# Side-chain changes in a nanobody against a Cu(I)-responsive regulator

The binder covered a largely helical surface on the Cu(I)-responsive transcriptional regulator of Pseudohongiella nitratireducens. This surface combined a hydrophobic patch, an exposed loop and several acidic side chains.

Target: MSMINIGEAARQSGVSAKMLRHYEQIGLIEPATRSDSGYRLYTPAAISTLIFIRHARDLGFSTAQISDLLHLRNDPQRASSEVKSVAEDHLQELHEQQQRLTQMISMLQEMISQCPGGNNPDCAILKKIDSMEAS

Starting nanobody: QVQLQESGGGLVQAGGSLRLSCAASGSIFILGRLGWYRQAPGKQRELVAAILSSSRTKYANSVKGRFTISRDNAANTVYLQMNSLKPEDTAVYYCNVGKTGIDGSATDYWGQGTQVTVSS

Computed backbone of the complex, before any changes:
Amino acid sequence: MSMINIGEAARQSGVSAKMLRHYEQIGLIEPATRSDSGYRLYTPAAISTLIFIRHARDLGFSTAQISDLLHLRNDPQRASSEVKSVAEDHLQELHEQQQRLTQMISMLQEMISQCPGGNNPDCAILKKIDSMEAS
Amino acid sequence: QVQLQESGGGLVQAGGSLRLSCAASGSIFILGRLGWYRQAPGKQRELVAAILSSSRTKYANSVKGRFTISRDNAANTVYLQMNSLKPEDTAVYYCNVGKTGIDGSATDYWGQGTQVTVSS
């Protein structure tokens, strides 16, 4: 038998049952086929899809990007340029995040360097966080 | 269940403009491919424009630069702005929502269609 329940699907795919239900709820994937008794049933193709989603999440793709990738993955008439474009946009987003992380690291390093530590209540880190202004 | 209803079709002179609307019954699938297709008498249904979950758009070569697809998630509506219409654009226009099944299957939801007629 090639069909399995949600618990086994979660175990085989590495996607928790809670997350699998969430993906259905938000419309990332259509709801699974149900047994006559109402239990969700999953095929090997479904497990492959869940693994793909997990790997795409590990690369930081947004839910909307994953939806587009799933559509392209299942479209035999896809153009490779469409897939490349999704990946290029994501790479640009990752570069922007890297720049923001670098800035945050530098700010924290400076705050930490100005804090004497120890048992004294006077702390540059807390003072700086209290006084930070949005641009 | 998604039910789709098109509106905005009609008769227009060549060079004119129309704006098609497609409203979902209660909601539209935000994570899905939204599209407009058209079918002229004796021809196969063809993709006109699509807007993806990430807001990327695709257009048939015959309509690029003249048609614009957009979505309004708050109104559960997808639009097709059609400018510089030609007699060749005469067709029944169908709204489509494409969803991916977990098994890799495609599920498509279709509206009933709206007639667009462009007179010379």

Numbering is sequential along each chain rather than by an antibody scheme. All structures and binding effects were computed, not measured, and may be mistaken.

## 1. R33Y, K99L

Binder R33 rested against target H71, while K99 touched target E30 and hydrogen-bonded to the G27 backbone. The variant's predicted binding trailed that of the starting design, which was kept. No reliable placement emerged, though losing positive charge near an acidic surface may have contributed.

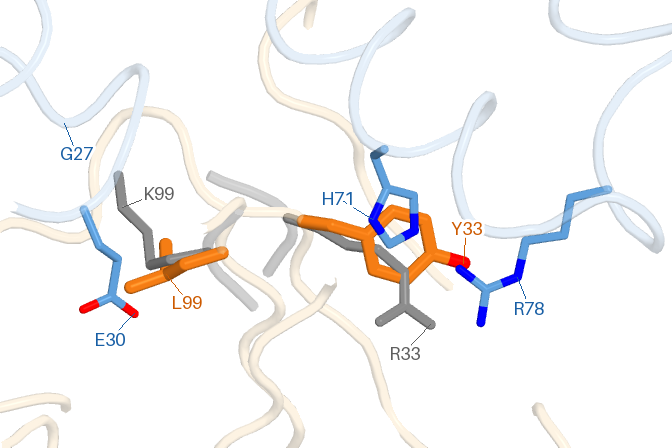
R33Y and K99L near target G27, E30 and H71, with old side chains gray, new ones orange and target residues blue. Here and below, any dashes link polar atoms that lie close in one sampled model; a bond that most other predictions lack is treated as absent in the text.

## 2. S53A, T100I, D103T

Binder S53 hydrogen-bonded to target S67, T100 paired backbones with target E30, and D103 grazed target T43, A45 and A46. With these changes, the binder was predicted to bind far less strongly and was set aside. Its position was too uncertain to suggest a cause.

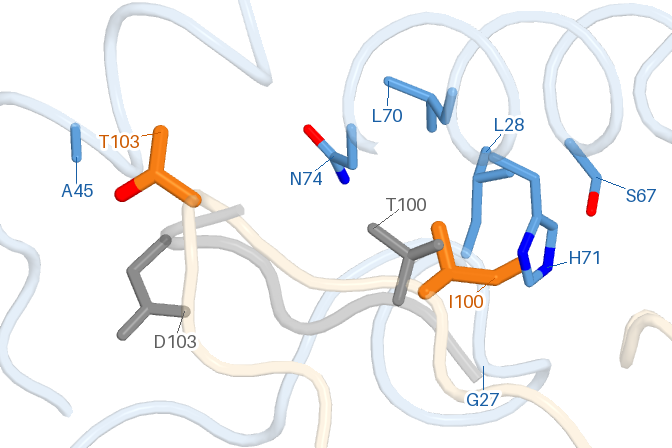
T100I and D103T with target A45, L70, H71 and N74.

## 3. I28G, T100I, S105T

Binder I28 and S105 had no steady contacts, and T100 met target E30 through its backbone. Carrying these changes, the binder improved in modelled binding and became the best design so far. I100 kept the backbone bond and reached target H71 and N74, plausibly burying more surface. G28 only brushed the target, and T105 made no steady contact.

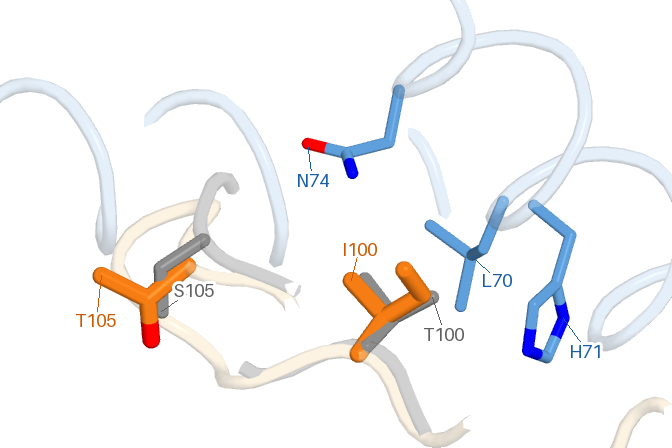
T100I and S105T with target L70, H71 and N74.

## 4. R56M, G98F, D103S

Binder R56 formed a salt bridge with target D89 and bonded to the S85 backbone. G98 made a backbone bond to target H71, and D103 lay near target T43. Per the model, the changes probably lowered affinity, so they were dropped. F98 leaned on H71 and S103 bonded to T43, but these gains apparently could not offset the polar bonds lost with M56.

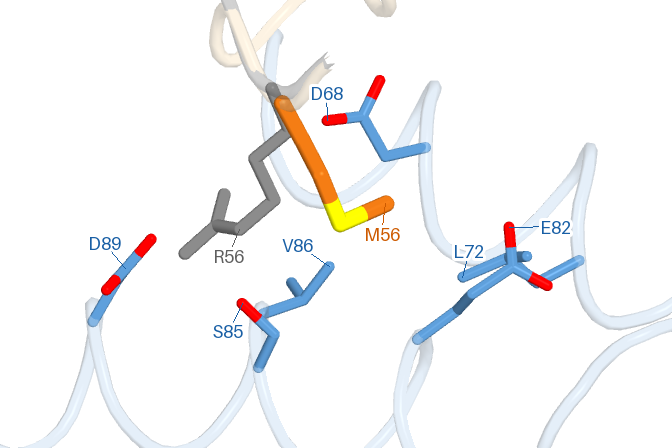
R56M with target E82, S85, V86 and D89.

## 5. L31S, R56V, I102Y

Binder L31 lay against target I26, G27, L28 and T63, and R56 paired with target D89. I102 occupied the hydrophobic patch of target I29, A32, Y42, A46 and L50. The computed verdict was a loss, and the variant was discarded. Y102 stayed in the patch and bonded to target E24, but S31 gave up the leucine's packing and V56 the salt bridge, which probably cost more.

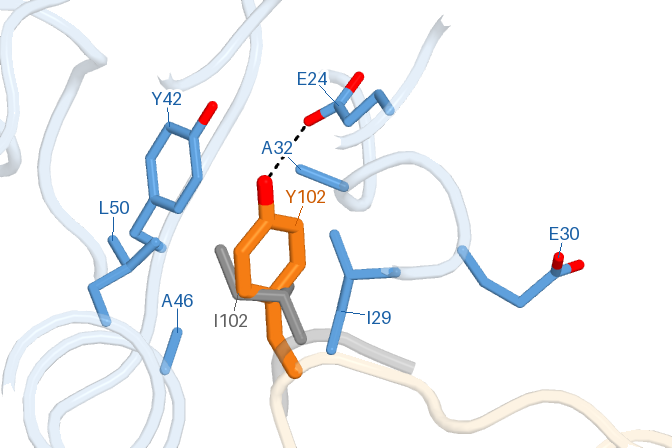
I102Y with target E24, I29, Y42, A46 and L50.

## 6. S54T, G98E

Binder S54 hydrogen-bonded to target D68, and G98 offered only its backbone to target H71. Predicted binding improved, making this the best design so far. T54 kept the D68 bonds and added packing against target A64, Q65 and D68, while E98 gained a side-chain bond to H71. Either may have helped, despite the loss of binder K58's salt bridge to target E82.

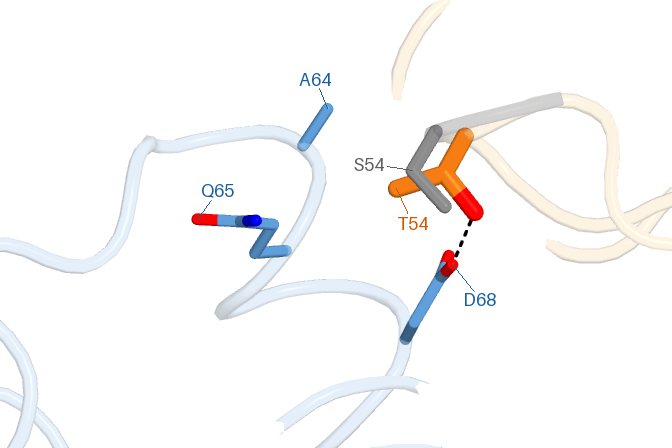
S54T with target A64, Q65 and D68.

## 7. L31Q, R56Y, E98H

Binder L31 covered target I26 to L28 and T63, R56 engaged target S85 and D89, and E98 bonded to target H71. Modelled binding fell far below that of the best design so far, which was retained. Q31 lost most of the packing, Y56 the salt bridge and H98 the side-chain bond, so the damage was probably cumulative.

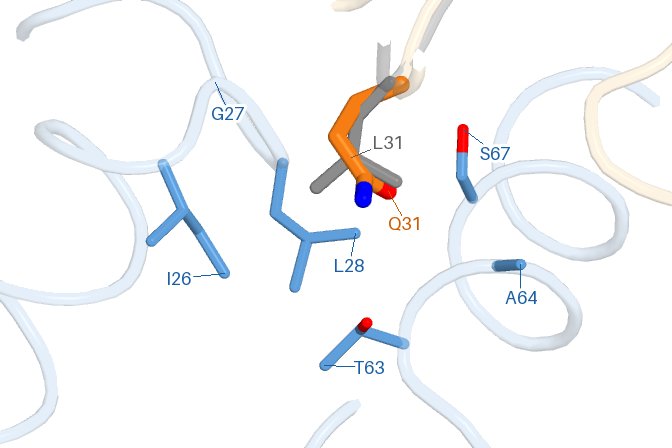
L31Q with target I26, G27, L28, T63 and S67.

## 8. R33M, L52I, R56K, T105D

Binder R33 touched target H71, L52 touched D68, R56 paired with D89, and T105 skimmed N74. Bearing the changes, the binder was expected to bind much more weakly and was not kept. K56 preserved a positive charge, but without a dependable model of the complex, no single change could be blamed.

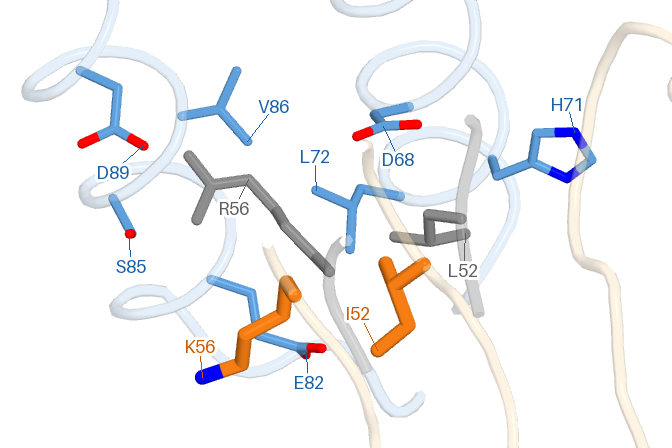
R56K and L52I laid onto the earlier design's pose, with target D68, H71, S85 and D89.

## 9. T54L, E98L

The side chains of binder T54 and E98 hydrogen-bonded to target D68 and H71, respectively. With leucines instead, the binder was impaired in predicted binding, and the changes were dropped. Both leucines kept the packing and backbone bonds but could not form side-chain hydrogen bonds, suggesting that polar groups mattered at one or both sites.

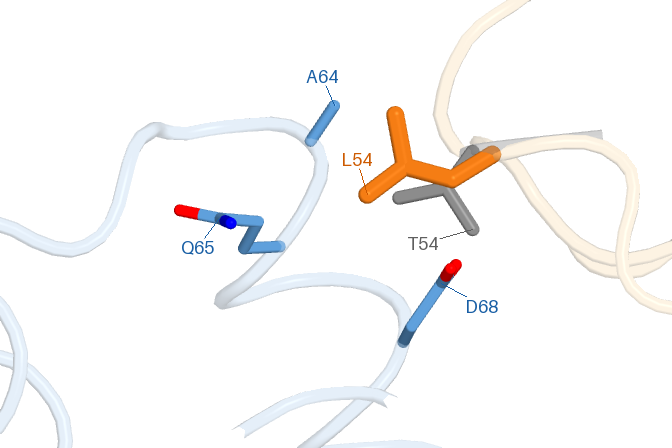
T54L with target A64, Q65 and D68.

## 10. S55G, K58R, I102V, T107R

Binder S55 and T107 lacked steady contacts, K58 just reached target E82, and I102 sat in the hydrophobic patch. The model indicated a probable rise in affinity, and this became the best design so far. R58 formed salt bridges with target D75 and E82, a likely benefit of its broad guanidinium group. V102 preserved the patch contacts, R107 approached target E30, and G55 stayed clear.

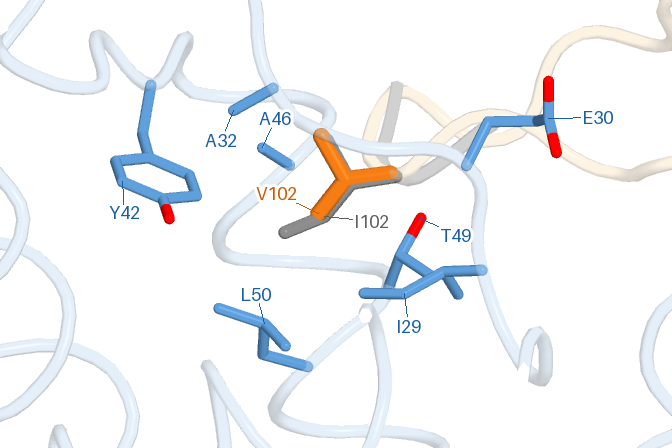
I102V with target I29, A32, Y42, A46 and L50.

## 11. R58N, K99N

Binder R58 bridged target D75 and E82, while K99 touched target E30 and bonded to the G27 backbone. The prediction was a loss, so neither change was kept. N99 hydrogen-bonded to E30, but the short, neutral N58 lost both salt bridges, the likelier cause.

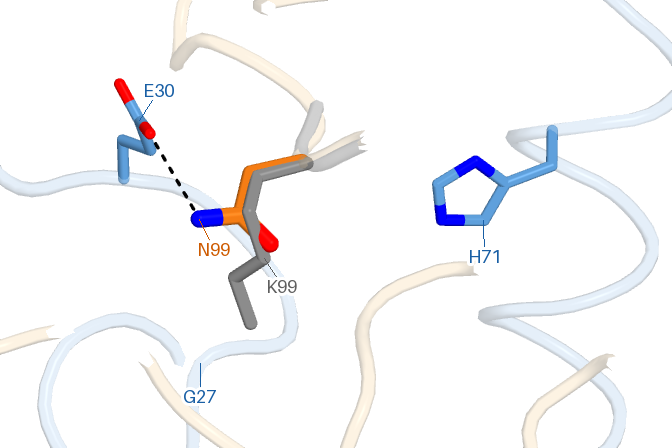
K99N with target G27, E30 and H71.

## 12. S53A, R56L, R58K, E98A

Binder S53 bonded to target S67 and E98 to target H71, while R56 and R58 engaged target D89, D75 and E82. Computed binding was impaired, and the variant was set aside. A53 and A98 lost their side-chain bonds, and of those salt bridges only K58 to D75 remained. The thinner polar network plausibly explained the decline.

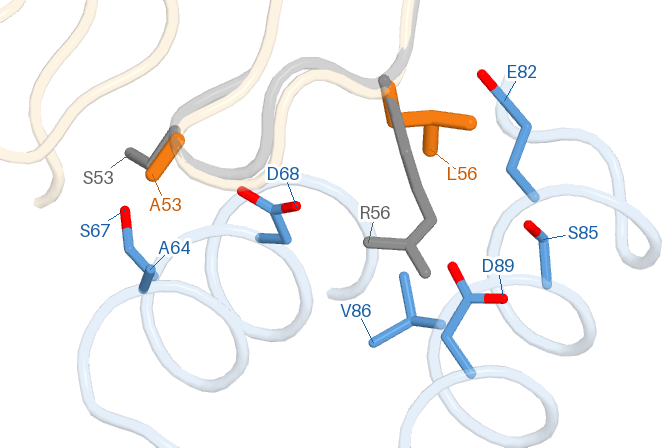
R56L and S53A with target S67, D68, E82 and D89.

## 13. G32A, S53A, K99H

Binder G32 lightly touched target S67 and H71, S53 bonded to S67, and K99 bonded to the target G27 backbone. Predicted binding surpassed that of the best design so far, and all three changes were carried forward. H99 bonded to target E30, R107 gained a salt bridge there, and L31 added contacts with target A64 and S67. These gains may have outweighed the lost bonds. Binder A32 made little contact, and the hydroxyl at 53 appeared dispensable.

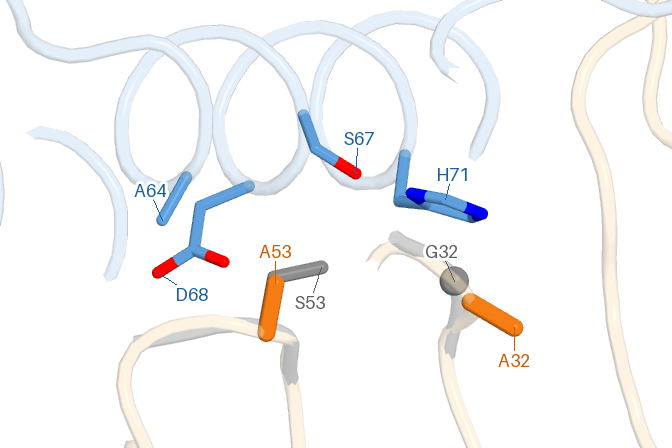
S53A and G32A with target A64, S67, D68 and H71.

## 14. L52I, D103R

Binder L52 rested on target D68 and H71, and D103 lay loosely beside target T43, A45, A46 and T49. The changed binder was predicted to bind far more weakly and was discarded. It could not be placed reliably, leaving open whether branching at 52 or the larger, oppositely charged residue at 103 was responsible.

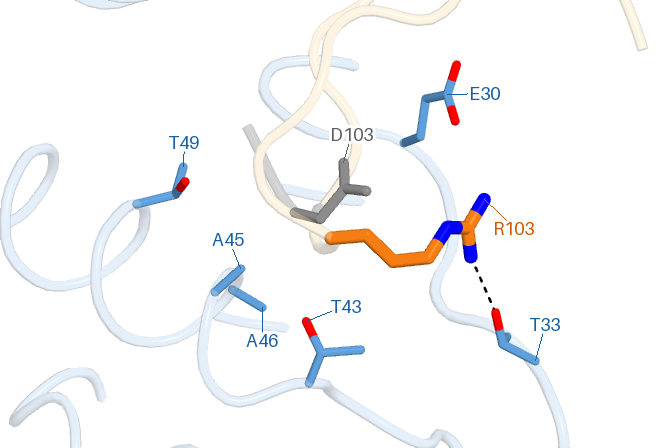
D103R with target T43, A45, A46 and T49.

## 15. L31F, G104E

Binder L31 nestled among target I26 to L28, T63, A64 and S67, and the G104 backbone bonded to target T49. Carrying these changes, the binder was severely impaired in modelled binding and was not kept. No trustworthy arrangement emerged, although added bulk could have crowded either site.

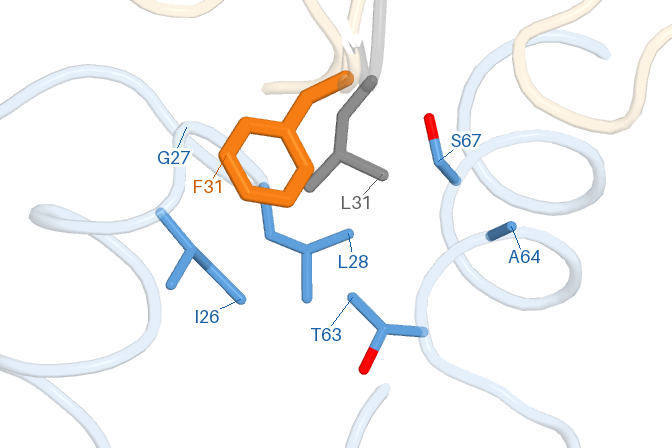
L31F laid onto the earlier design's pose, with target I26, L28, T63 and A64.

## 16. R33E, L52Y, G104N

Binder R33 and L52 both touched target H71, L52 also met D68, and G104 bonded to target T49. Per the model, affinity probably dropped sharply, and the changes were rejected. With the binding position unresolved, charge reversal at 33 and crowding at 52 or 104 remained conjectures.

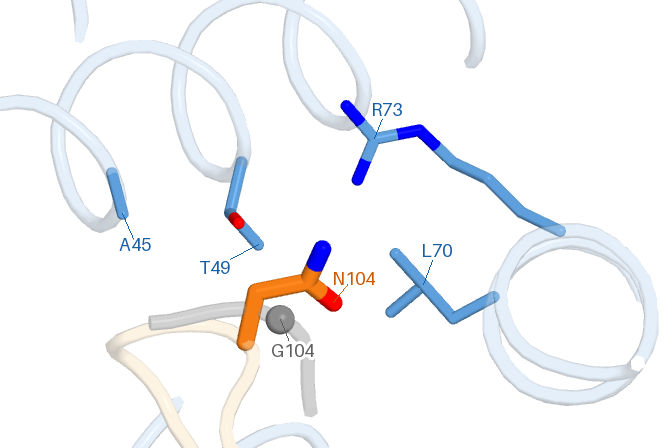
G104N laid onto the earlier design's pose, with target A45, T49, L70 and R73.

## The resulting design

Variant 13 was the best overall, with a confidently modelled interface and far better predicted binding than the starting nanobody.

Final sequence: QVQLQESGGGLVQAGGSLRLSCAASGSGFILARLGWYRQAPGKQRELVAAILATGRTRYANSVKGRFTISRDNAANTVYLQMNSLKPEDTAVYYCNVEHIGVDGTARDYWGQGTQVTVSS

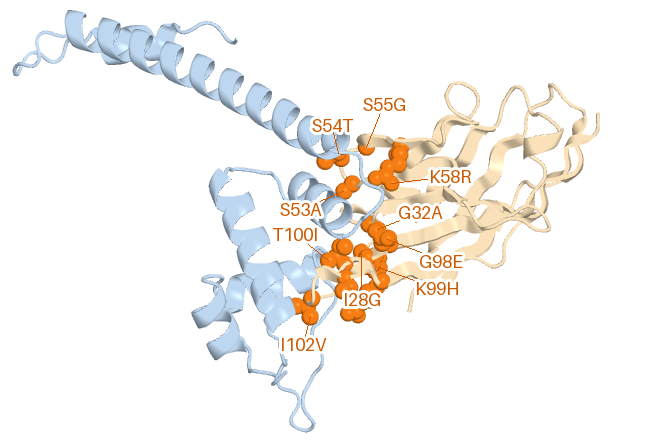
The final complex, with the target pale blue, the binder pale orange and side chains that differ from the start as orange spheres.

## What the predictions favored

The predictions favored arginines at binder positions 56 and 58, facing target D68, D89, D75 and E82, and a small hydroxyl-bearing residue, threonine, at 54 beside D68. Target E30 suited polar or positive partners, here H99, R107 and Y109, along with a backbone bond from position 100. Glutamate was the preferred residue at 98, although its hydrogen bond to target H71 did not persist in the final model.

Aliphatic side chains supplied much of the packing: binder L31 against target I26 to L28, L52 and I100 around target H71, and valine or isoleucine at 102 in the hydrophobic patch.

The predictions argued against giving up the salt bridges or the leucine at 31. Every variant that replaced binder R33, L52 or G104 also lacked a reliable placement. Because changes always came in groups, these preferences remained inferences rather than isolated effects.